The binder covers a mostly helical surface of a CdiI immunity protein domain-containing protein, where hydrophobic side chains lie among charged ones beside a short loop. It is a nanobody that reaches this surface mainly through CDR3. Everything said here about structures and binding comes from computation, not measurement.

Target: MEKINISELDDLVKIYFGQDHDLIVNGIEIEPKIEAYIAASHKGQKHALIADIELFLEECDDLEKDFDARYEYDFGPELWGTTAGAFLSLVREKVSKALQDEDH

Starting nanobody: QVQLVESGGGLVQTGDSLRLSCAASGRTSIIAAMGWFRQAPGKERELVAAINWSGGSTYYADFAKGRFTISRDNAKNMLYLRMSSLKPEDTAVYYCAADRLPGITPIAALWNYWGQGTQVTVSS

Structure prediction before any mutation:
């Protein structure tokens, strides 16, 4: 949970959804913050984020419990009206679509 | 960790019906979504239909709406695709796929587990 290197996912969560999230993008809506990440990141970071999500999924036993344990002091998805699964689904989809668009 | 095996493909005529089955085994408790993709020669895999495993919500591609029905049997870890009013353009290899995330995505590369595929051929 624990000791895996998923620094790009950690950065997304801690910067855009942590306690200073409102300084990055005003408000509490999830999609504008994901779009801000996409606008601020290069291709390498986007690829790393997708890989980090897949590594987290490979290593976790209980997705919701393990996500909450890792980001306990940063981000509670339920407080934002979502779940860890729904959140990661949205991030993965939007970042992957952005990568496809950048290649064209 | 998860194995998927498709069955039920074959050669049929325009207008026929066919039911595809997918048996899931292994660590199936981690599956959040399952679906069917298809790939015709020289084309990319495309999402046909999918189902969110816990909530049961479904997705259908436009070409499948009204003709195809996705369903599941959780007790048997089975996914089904009932295809009716088949057309020659439905000819493809049909793949069962599973995902650890609940959001249904048409992006094939994001789905975690894949079967070997079953051929469906619809003759004129």
């Amino acid at each position: 949970m624990e000791k895996i290197n998923i620094s790009e996912l950690d950065d997304l969560v801690k910067i855009y959804f942590g306690q200073d999230h409102d300084l990055i993008v005003n408000g509490i809506e999830i999609e504008p913050k994901i779009e801000a990440y996409i606008a601020a990141s290069h291709k390498g970071q986007k690829h790393a984020l997708i890989a980090d999500i897949e590594l987290f999924l490979e290593e976790c036993d209980d997705l919701e419990k393990d996500f909450d344990a890792r980001y306990e002091y940063d981000f509670g998805p339920e407080l934002w009206g979502t779940t860890a699964g729904a959140f990661l689904s949205l991030v993965r989809e939007k970042v992957s679509k952005a990568l496809q668009d950048e290649d064209h | 960790q998860v194995q998927l095996v498709e069955s039920g493909g074959g050669l049929v005529q325009t207008g026929d019906s066919l039911r595809l089955s997918c048996a899931a085994s292994g660590r199936t408790s981690i599956i959040a979504a399952m679906g069917w993709f298809r790939q015709a020669p020289g084309k990319e895999r495309e999402l046909v239909a999918a189902i969110n495993w816990s909530g049961g919500s479904t997705y259908y591609a436009d070409f499948a709406k009204g003709r195809f029905t996705i369903s599941r049997d959780n007790a048997k870890n089975m996914l089904y695709l009932r295809m009716s009013s088949l057309k020659p353009e439905d000819t493809a290899v049909y793949y069962c796929a599973a995902d650890r995330l609940p959001g249904i995505t048409p992006i094939a590369a994001l789905w975690n587990y894949w079967g070997q595929g079953t051929q469906v051929t619809v003759s004129s």

Numbering runs sequentially along each chain, not by an antibody scheme. Each trial substitutes binder residues in the reference, the best design so far. Positions 27 and 32 are in CDR1, and the others are in CDR3.

Trial 1. What are R27E and L101I together likely to do to binding?

Prediction: Likely diminish it greatly. In the reference, Arg27 forms a salt bridge with the target's Asp61, and Leu101 packs against its Leu57, Leu88, Ser89 and Arg92. The variant has no reliable pose. Charge reversal, isoleucine's different branching or both could be responsible.

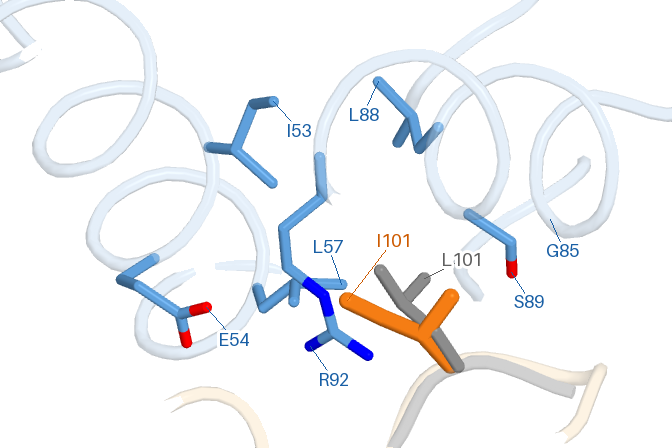
L101I overlaid on the reference pose near target Leu57, Leu88 and Arg92, with the old side chain gray, the new orange and target residues blue. In every panel, a dashed line is a polar contact in that particular model; the text counts only contacts that most of the models share.

Trial 2. How does binding shift, if at all, with P102S?

Prediction: It shifts sharply downward. Pro102 rests against the target's Gly85, and with serine the complex cannot be placed confidently. Glycine leaves room for close approach, which proline's ring may exploit while stiffening the binder's loop.

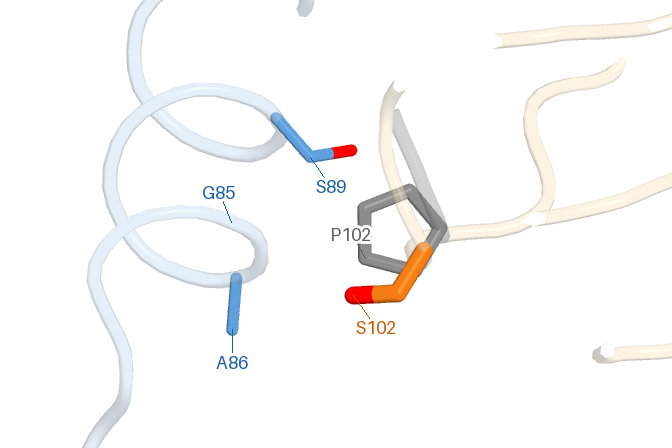
P102S beside target Gly85, Ala86 and Ser89.

Trial 3. Is D99E with T105S an upgrade over the reference?

Prediction: No, it's a major downgrade. Asp99 makes a salt bridge with the target's Arg92, while Thr105 only grazes Arg92 and Glu93. No dependable pose emerges. Glutamate keeps the charge but may be too long, though T105S could also contribute.

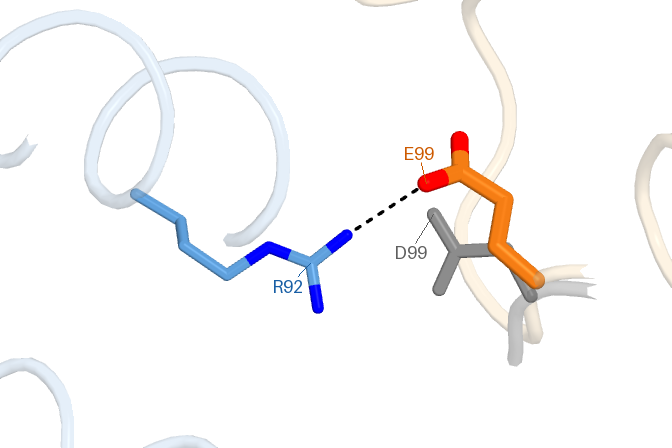
D99E beside target Arg92.

Trial 4. Does L101F with P106R help or hurt?

Prediction: It hurts badly. Leu101 nestles between the target's Leu57 and Leu88, whereas Pro106 merely brushes its Glu93. The variant's placement is uncertain. Phenylalanine may be too bulky, but arginine's effect cannot be separated.

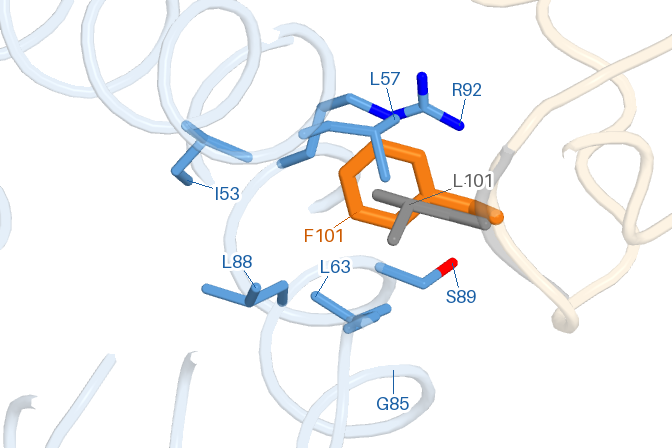
L101F among target Leu57, Leu88 and Arg92.

Trial 5. What's the verdict on L101F with T105S?

Prediction: Unfavourable, with much weaker binding. Again no trustworthy pose appears. Phenylalanine is common to this trial and the previous one, suggesting that Leu101's niche needs shape as well as hydrophobicity, though neither isolates it.

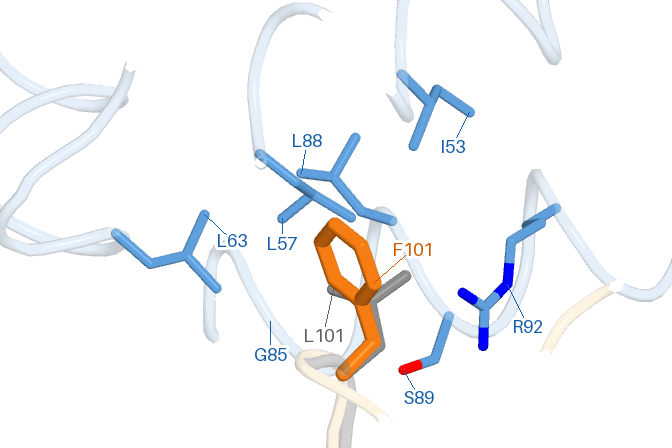
L101F overlaid on the reference pose near target Leu57, Leu88 and Arg92.

Trial 6. Does the G103A, L110Q variant gain or lose affinity?

Prediction: It loses a great deal. Gly103's backbone hydrogen-bonds to the target's Ser89. Leu110's backbone bonds to the target's Arg92, and the residue lies against Arg92 and Ser96. The variant lacks a convincing pose, perhaps because alanine restricts the loop or glutamine weakens nonpolar packing.

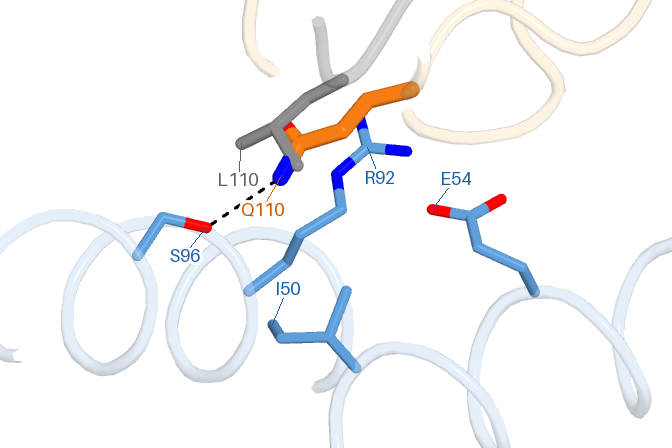
L110Q near target Ile50, Arg92 and Ser96.

Trial 7. What are A32G and P106E likely to do to binding?

Prediction: Likely enhance it. Position 32 makes no lasting target contact before or after, and Glu106 loses proline's faint touch on the target's Glu93. The contacts do not explain the gain. Both substitutions enter the reference.

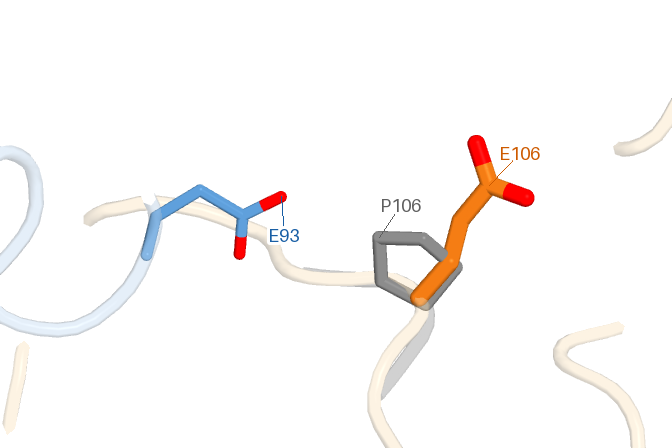
P106E near target Glu93.

Trial 8. How does binding shift, if at all, with N112H?

Prediction: It shifts upward. Asn112 hydrogen-bonds to the target's Glu54, and His112 does too. The imidazole ring may present its donor to the carboxylate at a better angle. His112 is carried forward.

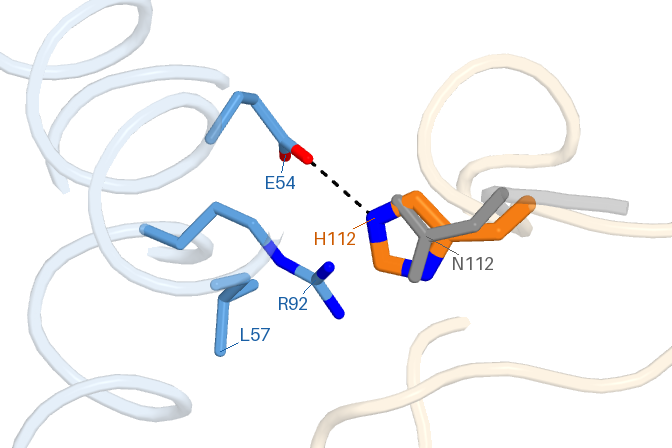
N112H near target Glu54, Leu57 and Arg92.

Trial 9. Is D99F with R100D an upgrade?

Prediction: No, it's a steep downgrade. Asp99 pairs with the target's Arg92, and Arg100 lies along its Leu57, hydrogen-bonding to that residue's backbone. No credible pose remains. Phenylalanine cannot form a salt bridge and aspartate lacks arginine's reach and donors, so either could be at fault.

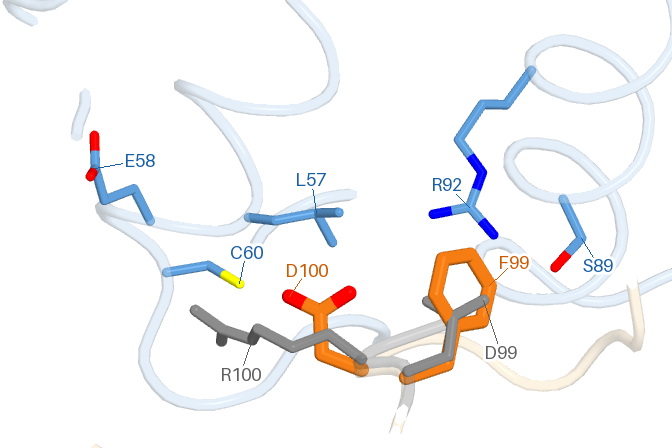
R100D and D99F overlaid on the reference pose near target Leu57, Cys60 and Arg92.

Trial 10. Does L110Y help or hurt?

Prediction: Neither. Tyrosine keeps leucine's packing against the target's Arg92 and Ser96, reaches its Ile50 and hydrogen-bonds to Ser96, but gives up the backbone bond to Arg92. These changes may roughly cancel. The reference keeps Leu110.

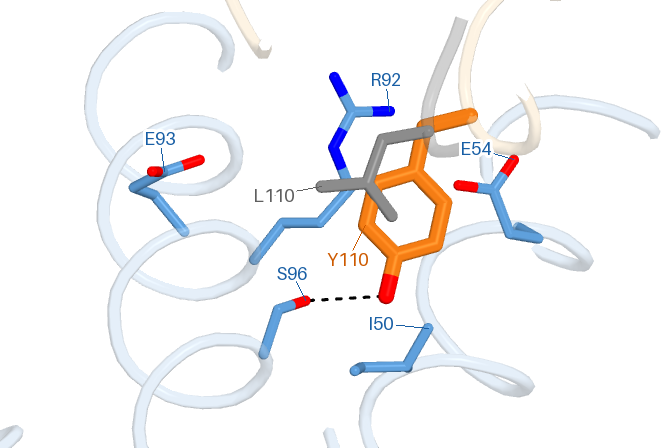
L110Y near target Ile50, Arg92 and Ser96.

Trial 11. What's the verdict on L101Q with H112Q?

Prediction: Strongly unfavourable. The variant cannot be positioned reliably. Glutamine brings a polar amide to Leu101's seat between the target's leucines, and may not reproduce His112's bond to its Glu54. Their shares of the loss are unknown.

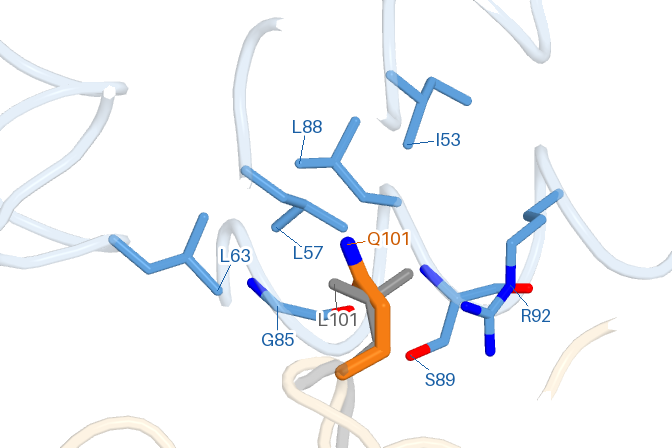
L101Q overlaid on the reference pose near target Leu57, Leu88 and Arg92.

Trial 12. Does the P102D variant gain or lose affinity?

Prediction: It loses heavily. Aspartate still lies against the target's Gly85 and adds a hydrogen bond to its Ala86 backbone, so the contacts alone do not explain the drop. Together with P102S, this suggests that proline's rigidity or nonpolar ring matters more than an extra bond.

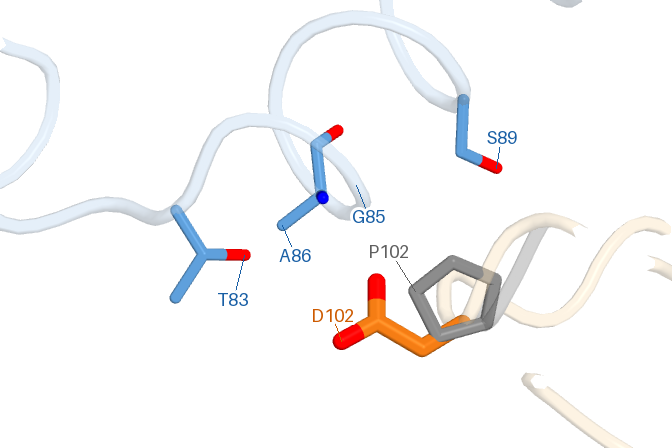
P102D beside target Gly85 and Ala86.

Trial 13. What's L101D likely to do to binding?

Prediction: Likely diminish it severely, leaving no reliable pose. Burying a carboxylate against the target's Leu57 and Leu88 would be costly, even near its Arg92. This lone substitution supports the importance of Leu101's hydrophobic fit.

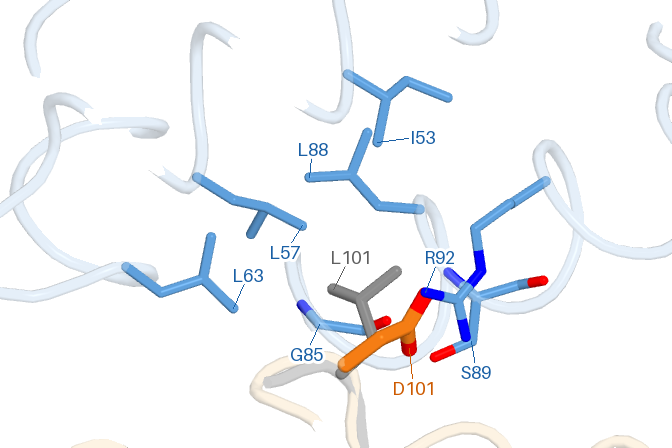
L101D overlaid on the reference pose near target Leu57, Leu88 and Arg92.

Trial 14. How does binding shift, if at all, with D99Y?

Prediction: It shifts far downward, and the pose becomes uncertain. Tyrosine is bulky and cannot replace Asp99's salt bridge with the target's Arg92. Alongside the glutamate and phenylalanine variants, this suggests a need for both negative charge and short reach.

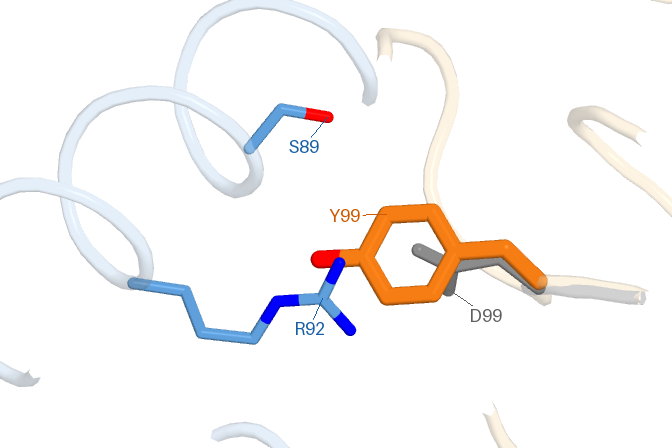
D99Y overlaid on the reference pose near target Ser89 and Arg92.

Trial 15. Is A109D with L110F an upgrade?

Prediction: Yes, it's an upgrade. Phe110 gives up leucine's backbone bond to the target's Arg92 but packs against its Ile50, Arg92 and Ser96. Position 109 has no persistent contact either way, and Arg100 gains a hydrogen bond to the target's Cys60 backbone. Broader packing may help, but tyrosine also reaches Ile50 without benefit, so neither substitution earns sole credit. Both join the reference.

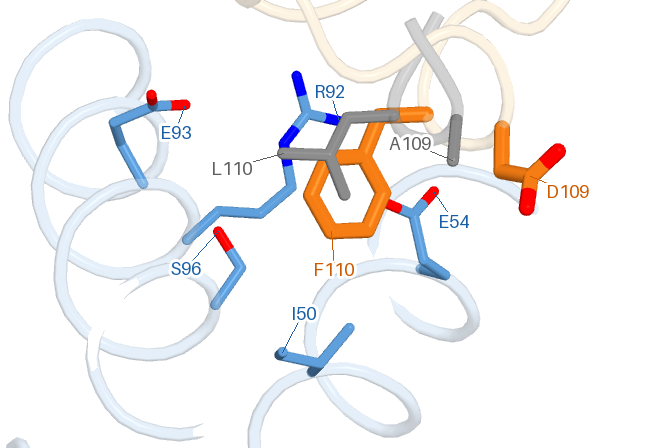
L110F and A109D with target Ile50, Arg92 and Ser96.

Trial 16. Does P102D with F110L help or hurt?

Prediction: It hurts greatly. Asp102 trades proline's packing on the target's Gly85 for a bond to its Ala86 backbone. Leu110 recovers the backbone bond to the target's Arg92 but no longer reaches Ile50. The binder's Arg27 and Arg100 also lose their bonds to the target backbone at Asp61 and Cys60, respectively. Given trial 12, P102D could account for much of the loss.

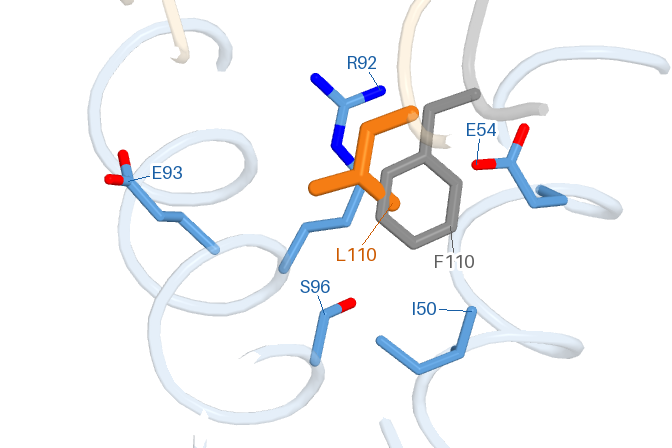
F110L near target Ile50, Arg92 and Ser96.

Trial 17. What's the verdict on I107V with H112D?

Prediction: Unfavourable, with weaker binding. Valine, like Ile107, only skims the target's Ser96. Asp112 loses histidine's bond to the target's Glu54, and Arg100 lets go of its Cys60. Replacing a donor with an acid near glutamate is the likelier cause, though it is not tested alone.

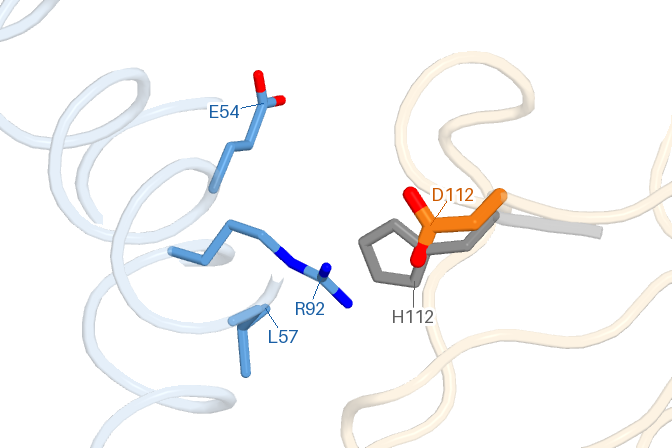
H112D near target Glu54, Leu57 and Arg92.

Trial 18. Does the R27P, I107P variant gain or lose affinity?

Prediction: It loses substantially. Arg27's hydrogen bond to the target's Asp61 backbone disappears, as does Ile107's light touch on its Ser96. Leu101 gains packing on the target's Gly85, but the binder's Glu106 comes close to the like-charged target Glu93. Either proline may reshape its loop.

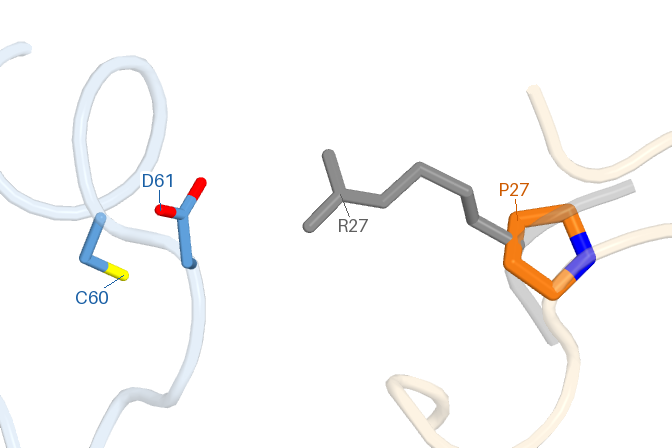
R27P near target Cys60 and Asp61.

The best design overall comes from trial 15. It carries A32G, P106E, A109D, L110F and N112H, has a confidently modelled interface, and is predicted to bind far better than the starting nanobody.

Final nanobody: QVQLVESGGGLVQTGDSLRLSCAASGRTSIIGAMGWFRQAPGKERELVAAINWSGGSTYYADFAKGRFTISRDNAKNMLYLRMSSLKPEDTAVYYCAADRLPGITEIADFWHYWGQGTQVTVSS

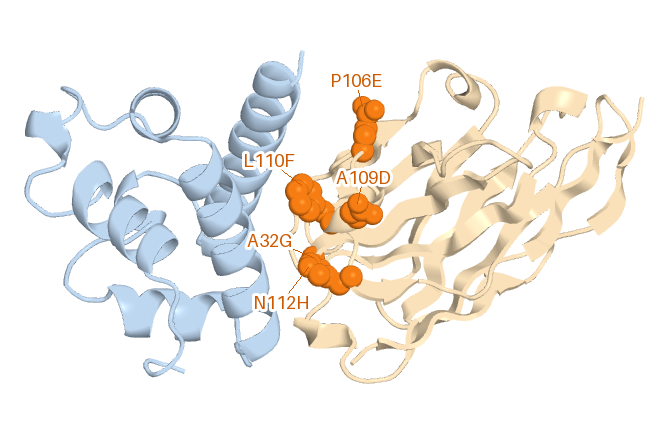
The final complex, with the target pale blue, the binder pale orange and side chains that differ from the start as orange spheres.

The predictions favor a binder that keeps its CDR3 core: a short acid at 99 for the target's Arg92, leucine at 101 between its Leu57 and Leu88, and proline at 102 over its Gly85. Arginines at 100 and 27 bond to the target backbone at Leu57, Cys60 and Asp61, while Gly103 and Thr105 bond to its Ser89 and Glu93, though none of these binder residues is varied alone. Position 112 suits a donor for the target's Glu54, preferably histidine. Position 110 accepts an aromatic ring reaching the target's Ile50, with phenylalanine favored in combination with Asp109.

The predictions argue against polar, charged or differently shaped residues at 101, replacing Pro102 and removing the charge at 99. More tentatively, they discourage a longer acid at 99, acids at 27, 100 or 112, and proline at 27 or 107.